The binder covered a largely β-sheet surface on a TLDc domain-containing protein from the whitefish Coregonus. One of its strands ran alongside the target's C-terminal strand, while others lay across a neighboring patch of aromatic and aliphatic side chains. Every structure and every judgment about binding here came from computational prediction, with nothing measured.

Target sequence: MGGMDCSTSTLTVIRDNYGQVFGAFCPTTLRISLSYYGTGHTFLFSFSPQLQVYEWKFSNSFFVKGSPDYLAFGGGGGLFGLWLDDGLIHGRSQRCDTFDNDVLSSSDDFLINDLEVWAIS

Starting minibinder: MRASGIRIFKGKVEEVELEVEYDEDKVREKTSAFLQIQYRKKDGKYYLDFLDENNNILSEVEVPQ

Modelled complex:
């Protein structure tokens, strides 16, 4: 049996307590892992204040991390581009080395009002 | 093609399913109920399109299949 083609991409979209909409695309399923995974096709986006797409800056390979306590996209220096707690209630966004992103919300800390996770295959 | 997922809204978890149409340059249904993101195929390549409220493409990003 050859390698399985598991080309399932995941699109995560959030509307926060400020009404801001943003999220992440990654070309893999989301999973718990002790290390980063994903590929450089991973990107962040925000519709607020206007549409911005933050693609890989080739700075590191810290694309996605699924801890038992959180899910994060983008990393470096202890900062996460998009960070979601395990209850999917609280989130955080900071400029990270992976995407050199702006803060995705209107604040570093936000509450999640709506969350959608789409599997695309 | 199918896109499926979950929505968490005020503590409610809903399963949703959208049919994503493969066609040259044909715009497909949004993948999010509260904003306009669509998955599209053109010339053997795949894109995520980010749309405004009038369904005009604001930006698009090529993605792997």
């Amino acid at each position: 049996m050859g390698g399985m083609d598991c080309s399932t991409s995941t699109l995560t979209v959030i509307r926060d307590n400020y009404g801001q909409v943003f999220g992440a695309f990654c070309p893999t399923t989301l999973r718990i892992s002790l290390s980063y995974y994903g590929t450089g096709h991973t990107f962040l986006f925000s519709f607020s204040p206007q549409l911005q797409v933050y693609e890989w800056k080739f700075s590191n390979s810290f694309f996605v991390k699924g801890s038992p306590d959180y899910l994060a996209f983008g990393g470096g220096g202890g900062l996460f581009g998009l960070w979601l707690d395990d209850g999917l209630i609280h989130g955080r966004s900071q400029r990270c080395d992976t995407f050199d992103n702006d803060v995705l919300s209107s604040s570093d800390d936000f509450l999640i009002n709506d969350l959608e996770v789409w599997a695309i295959s | 093609m199918r896109a499926s997922g979950i929505r968490i809204f005020k503590g409610k978890v809903e399963e949703v399913e959208l049919e994503v149409e493969y066609d040259e340059d044909k715009v497909r249904e949004k993948t999010s109920a509260f904003l306009q993101i669509q998955y599209r195929k053109k010339d053997g390549k795949y894109y995520l399109d980010f749309l405004d409220e009038n369904n005009n493409i604001l930006s698009e990003v090529e993605v792997p299949q």

Each candidate made replacements in the binder and was compared with the baseline, the best design up to that point.

The first candidate combined Glu29Leu and Ser32Phe. Glu29 had made no lasting contact, while Ser32 had hydrogen-bonded to the target's Glu116. Predicted affinity was much higher, and this became the baseline. Leu29 settled against the target's Trp118, and Phe32 spread over target residues Val13, Ile14, Arg15, Val21, Asp114, Leu115 and Glu116, bonding to the last through its backbone. Added nonpolar burial probably helped, though neither replacement was tested alone.

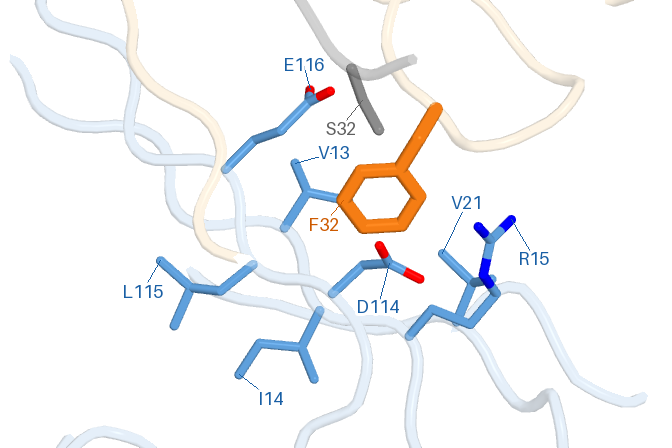
Ser32Phe near the target's Val13, Arg15 and Glu116, with the old binder overlaid on the new pose, the old side chain gray, the new one orange and target residues blue. Dashes in these pictures mark polar contacts in a single prediction; only those that persist from model to model count as bonds in the text.

Next came Gly11Ala and Ala33Ser, both in loops. Gly11 had grazed the target's Gly87, Leu88 and Ile89, and Ala33 had rested on its Val21. The candidate underperformed in silico. Ala11 formed a backbone hydrogen bond with the target's Asn113, but Ser33 found no stable partner, and the lost nonpolar contact may have outweighed the new bond.

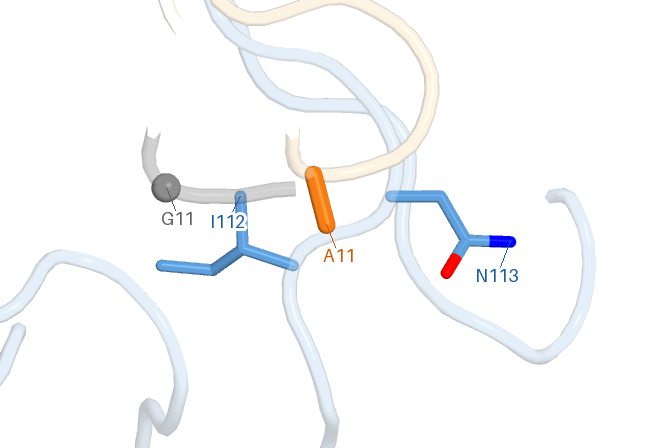
Gly11Ala beside the target's Ile112 and Asn113, with the old binder overlaid on the new pose.

Ala3Thr was paired with Tyr39Lys. Ala3 had brushed the end of the target's terminal strand, and Tyr39 had leaned on Ile120 in that strand. Predicted affinity fell. Thr3 hydrogen-bonded to the backbone of the target's Ala119, and Lys39 still reached Ile120. A charge beside that hydrophobic side chain was plausibly unwelcome.

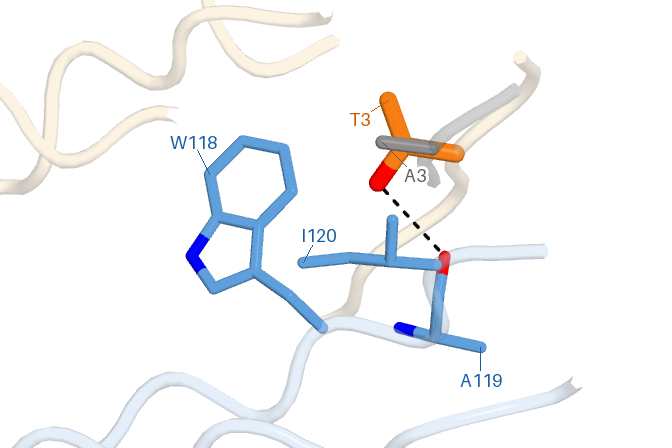
Ala3Thr with the target's Trp118, Ala119 and Ile120.

Leu18Tyr and Phe32Gln altered the leucine touching the target's Trp118 and the phenylalanine spanning its Val13 to Glu116 patch. This pair underperformed the baseline in silico. Tyr18 stayed on Trp118, whereas Gln32 retained only Glu116. Either the bulkier tyrosine or the polar glutamine could have been responsible.

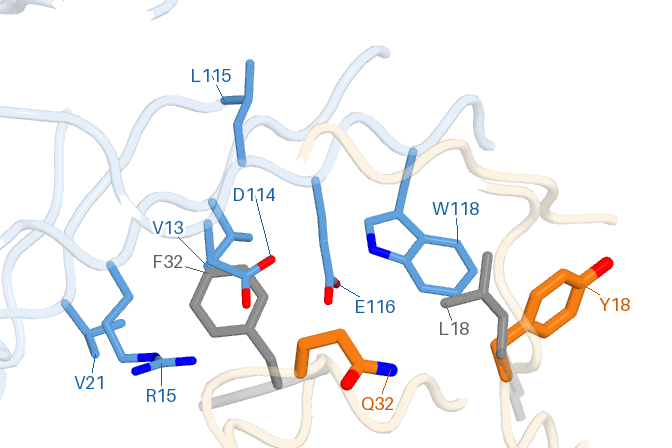
Phe32Gln and Leu18Tyr among the target's Val13, Arg15, Glu116 and Trp118.

Another candidate carried Arg2Thr and Leu29Glu. Arg2 had paired backbones with the target's Ser121, and Leu29 had lain against its Trp118. Predicted affinity was lower. Thr2 only skimmed the strand end, Glu29 disengaged, and the binder's Lys10 lost its backbone bond to the target's Asn113. Fraying at both ends of the strand pairing and reduced cover for Trp118 were both plausible costs.

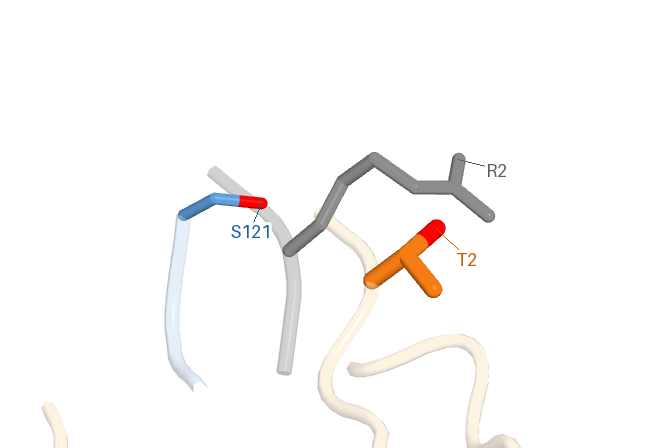
Arg2Thr beside the target's Ser121.

Ile6Leu and Ile8Glu sat in the binder's first strand, where the isoleucines had made backbone bonds to the target's Val117 and Leu115, respectively, with Ile8 also nestling against Leu115. The result underperformed in silico. Those contacts survived, although the binder's Lys10 let go of the target's Asn113. A carboxylate next to leucine was probably costly, and both replacements gave up β-branching, which favors strands.

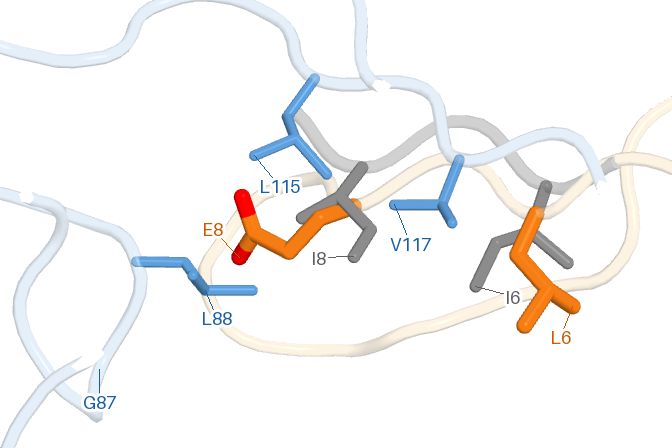
Ile8Glu and Ile6Leu near the target's Leu88, Leu115 and Val117.

Arg7Glu was then tried with Leu18Tyr. Arg7 had formed a salt bridge with the target's Glu116, and Leu18 had contacted its Trp118. Predicted affinity dropped. Tyr18 kept its partner, but Glu7 put negative charge close to the target's Asp114 and Glu116. Repulsion was a likely cause, though Tyr18 had now appeared in two weaker predictions.

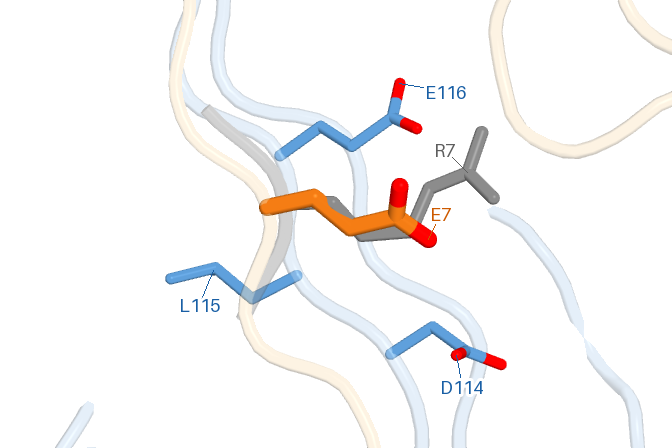
Arg7Glu facing the target's Asp114, Leu115 and Glu116.

Ile8Val and Val63Ile changed residues lying against the target's Leu115 and Phe25, respectively. Predicted affinity was essentially unchanged, so the baseline stayed. Val8 kept its backbone bond and Leu115 contact and also met the target's Leu88, while Ile63 remained on Phe25. Both sites seemed to tolerate a similar branched, nonpolar residue, unless opposing effects canceled.

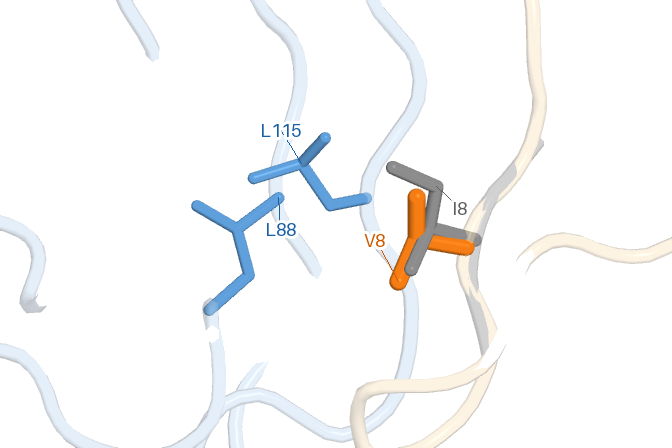
Ile8Val with the target's Leu88 and Leu115.

The following candidate held Phe32Ser and Pro64Asn. Phe32 had covered the patch around the target's Val13 and Glu116, and Pro64 had touched its Pro27 and His41. It performed about as well as the baseline in silico and was not kept. Ser32 hydrogen-bonded to the target's Arg15 and Glu116, and Asn64 retained His41. Polar bonds may have compensated for lost burial, so the phenyl ring did not appear essential.

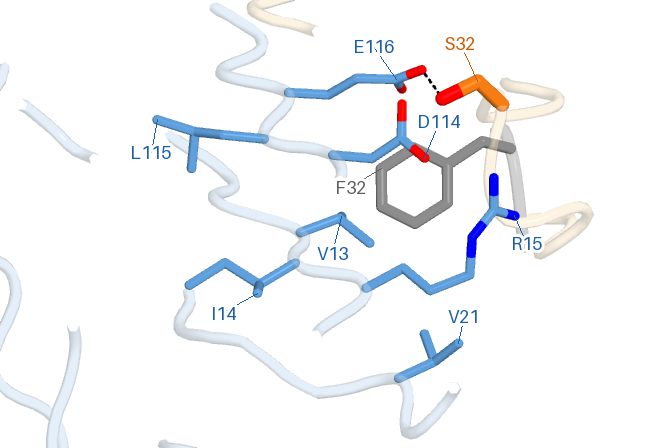
Phe32Ser near the target's Val13, Arg15, Asp114 and Glu116.

Phe32Trp and Phe50Trp enlarged two aromatics: the one on that same patch and the one nested among the target's Phe43, Phe45, Phe47, Leu51 and Val53. Predicted affinity declined. Trp32 kept just the target's Arg15, Asp114 and the backbone bond to Glu116, while Trp50 lost Phe43 and Val53. The larger rings apparently fitted less well.

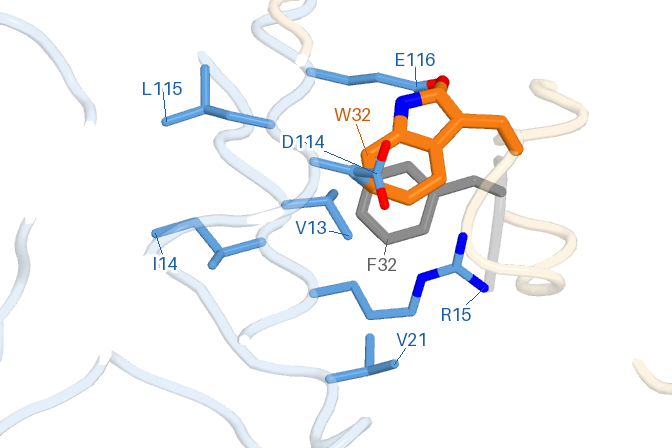
Phe32Trp near the target's Val13, Arg15, Asp114 and Glu116.

With Ser59Tyr and Pro64Leu, the changes fell on a serine at the fringe of the target's Leu51 and Val53 and the proline against its Pro27 and His41. Predicted affinity held roughly level, leaving the baseline in place. Tyr59 engaged the target's Val53 and hydrogen-bonded to its Glu55, while Leu64 made only glancing contact. Gain and loss may have balanced.

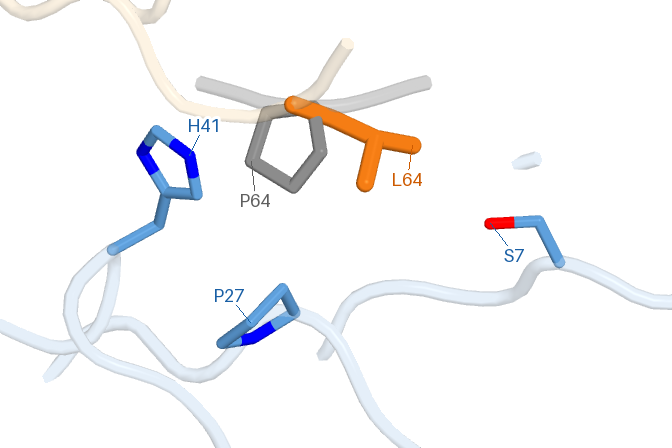
Pro64Leu near the target's Ser7, Pro27 and His41.

Tyr39Ile was combined with Val63Ile. Tyr39 had contacted the target's Ile120, and Val63 its Phe25. This candidate far outperformed the baseline in silico and replaced it. Both isoleucines kept those partners, while the binder's Leu18 gained the target's Glu116 and the binder's Thr31 reached Trp118. Val63Ile had made little difference alongside Ile8Val, hinting that a compact hydrophobe at position 39 mattered more, but the contacts did not explain so large a gain.

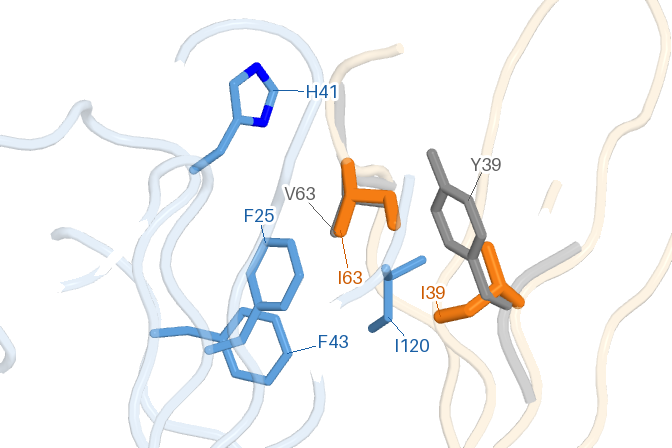
Val63Ile and Tyr39Ile with the target's Phe25, His41, Phe43 and Ile120.

Val16Leu and Leu35Ile followed. Val16 had lacked a consistent partner, and Leu35 had rested on the target's Phe47. Predicted affinity was much lower. Ile35 kept Phe47, and Leu16 reached the target's Glu116 and Trp118, but the binder's Leu18 lost Glu116, its Val20 lost Trp118, and its Lys10 lost the backbone bond to Asn113. The longer Leu16 may have crowded its neighbors out.

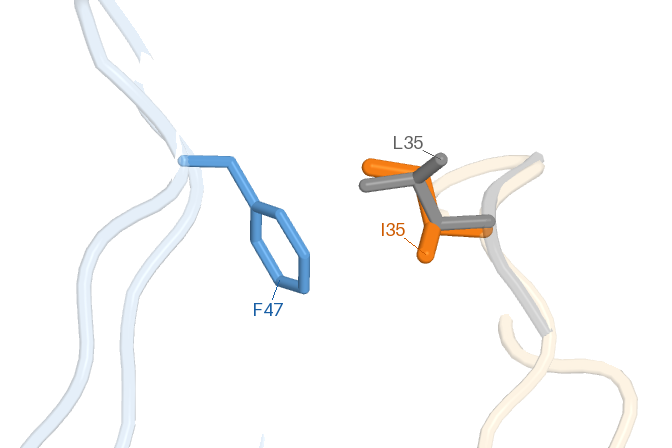
Leu35Ile against the target's Phe47.

Leu35Ile appeared again, now with Pro64Ser, altering the residues on the target's Phe47 and on its Pro27 and His41. The candidate roughly matched the baseline in silico and was set aside. Ile35 again met Phe47, and Ser64 made a backbone hydrogen bond to His41. This tolerance pointed toward Val16Leu as the likelier source of the preceding drop.

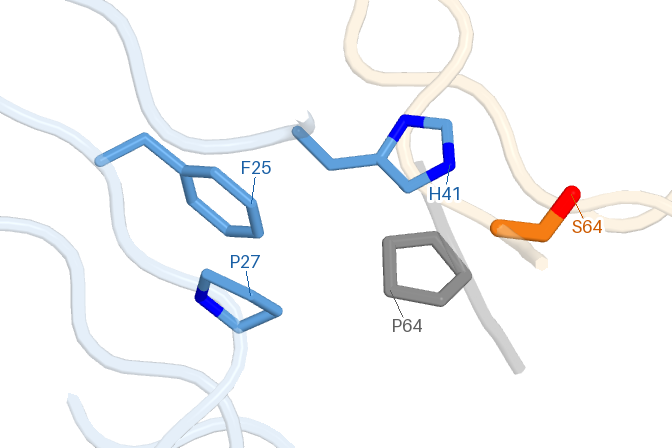
Pro64Ser near the target's Phe25, Pro27 and His41.

Arg7Leu and Val20Met replaced the arginine salt-bridged to the target's Glu116 and a valine touching its Trp118. Predicted affinity fell sharply. Both new residues stayed beside the same partners, but leucine could not form a salt bridge. Together with Arg7Glu, this suggested a preference for positive charge at position 7, although the longer Met20 could also have hurt.

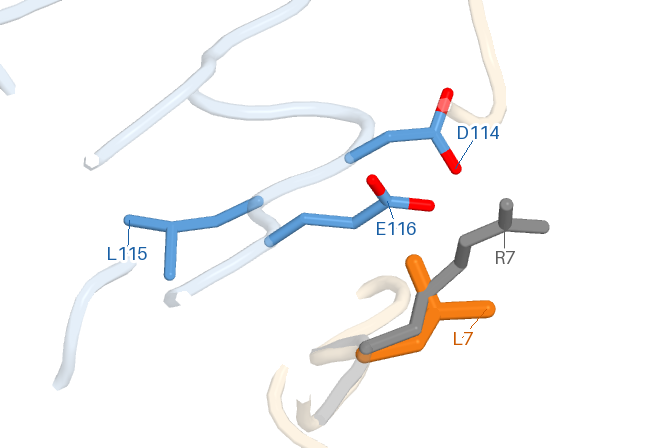
Arg7Leu facing the target's Asp114, Leu115 and Glu116.

In Arg2Lys with Thr31Val, the old residues had been bonded to the backbone of the target's Ser121 and in contact with its Trp118, respectively. The pair outperformed the baseline in silico and was carried forward. Lys2 preserved the backbone bond, and Val31 lay against the target's Val13 and Glu116. The binder's Arg7 now salt-bridged to the target's Asp114, despite nearing its like-charged Arg15. Exchanging a hydroxyl for a methyl group plausibly suited Val13, though the credit could not be divided.

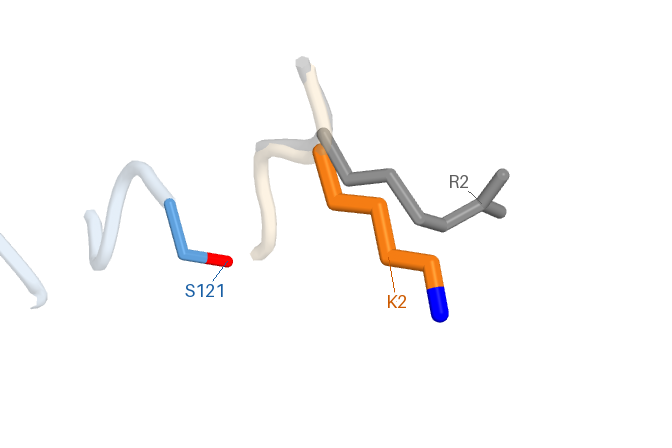
Arg2Lys beside the target's Ser121.

Leu18Gly and Ala33Asp changed a leucine lying across the target's Glu116 and Trp118 and an alanine that by then had no regular partner. Predicted affinity went down. Gly18 scarcely reached Trp118 and Asp33 stayed unengaged, while the binder's Arg7 and Lys10 lost their bonds to the target's Asp114 and Asn113. Removing the leucine side chain probably exposed the tryptophan and loosened the loop.

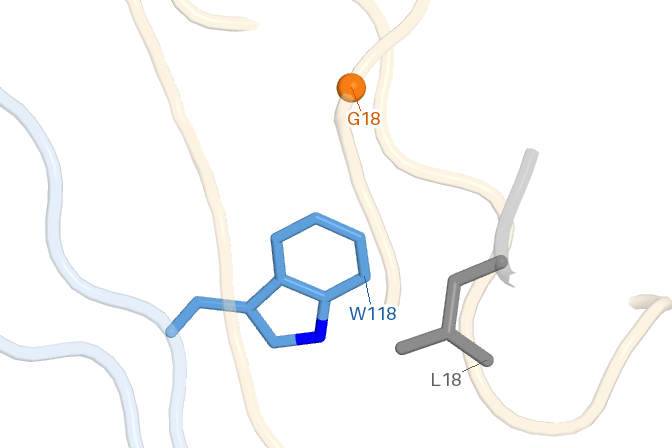
Leu18Gly beside the target's Trp118, with the old binder overlaid on the new pose.

Phe9Tyr came with Leu48Ser. Phe9 had lain against the target's Asp114, and Leu48 had bridged its Phe25 and Phe43. The candidate underperformed by a wide margin in silico. Tyr9 shifted to the target's Asn113, and Ser48 kept only Phe43. A small polar residue amid aromatic rings likely left poorly filled space, though Tyr9 may have contributed.

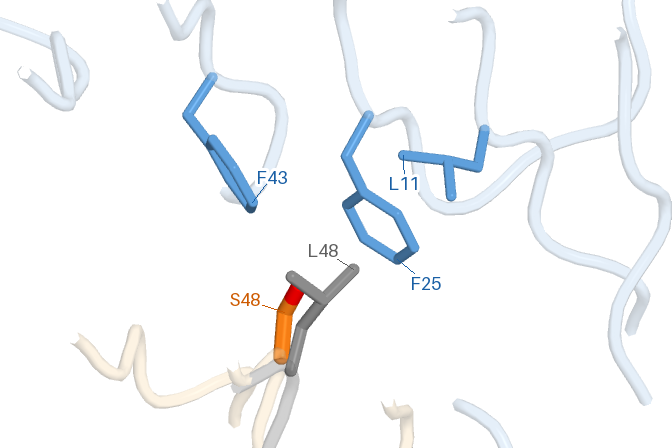
Leu48Ser among the target's Leu11, Phe25 and Phe43.

Ser4Thr was joined to Pro64Ser. Ser4 had paired backbones with the target's Ala119, and Pro64 had touched its Pro27 and His41. Predicted affinity was lower. Thr4 maintained the pairing, while Ser64 just grazed His41. Because Pro64Ser had been tolerated on an earlier baseline, Thr4 was suspect, but its contacts offered no explanation.

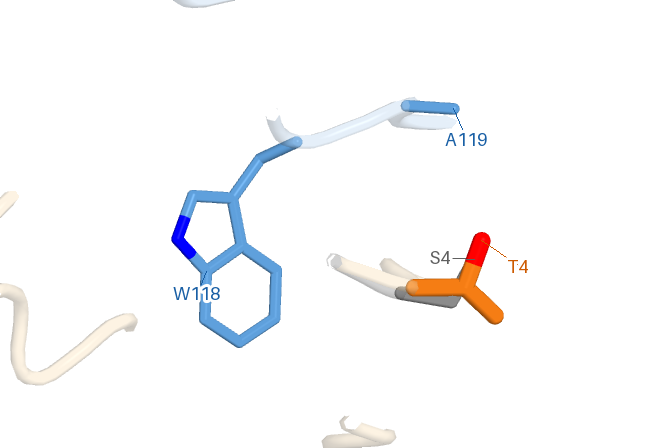
Ser4Thr near the target's Trp118 and Ala119.

The best design overall carried Arg2Lys, Glu29Leu, Thr31Val, Ser32Phe, Tyr39Ile and Val63Ile. It far outperformed the starting binder in silico, with a confidently predicted interface.

Final sequence: MKASGIRIFKGKVEEVELEVEYDEDKVRLKVFAFLQIQIRKKDGKYYLDFLDENNNILSEVEIPQ

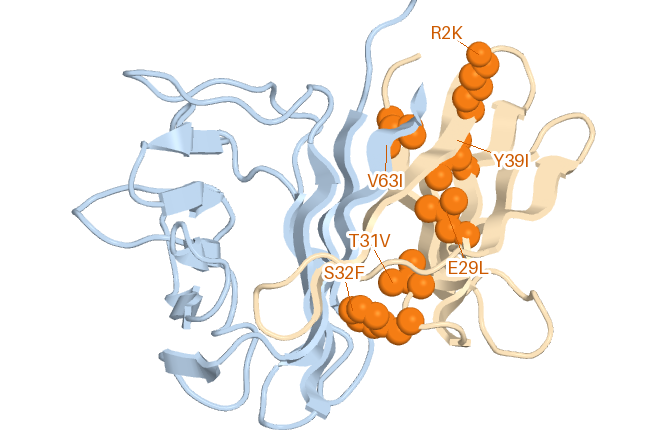
The whole final complex, with the target pale blue, the binder pale orange and side chains that differ from the start as orange spheres.

The predictions favored a binder whose first strand stayed paired with the target's terminal strand, through backbone bonds from binder positions 2, 4, 6, 8 and 10 to the target's Ser121, Ala119, Val117, Leu115 and Asn113. Along that strand they favored arginine at 7, facing the target's Asp114 and Glu116, and a branched hydrophobe at 8.

Elsewhere they favored nonpolar side chains of fitting size: the binder's Leu18, Val20 and Leu29 around the target's Trp118, Val31 by its Val13, and Ile39 on its Ile120. The target's patch of Phe25, Phe43, Phe45 and Phe47 was well served by the binder's Leu48, Phe50 and Ile63, with leucine or isoleucine at 35. Binder position 32 accepted phenylalanine or a hydrogen-bonding serine, and position 64 was often forgiving.

With the caution that replacements always came in pairs, the predictions argued against losing the positive charge at 7, placing charged or small polar residues against hydrophobic surfaces, stripping the side chain from 18, and adding bulk at 16, 18, 20, 32 or 50 beyond that of the final design.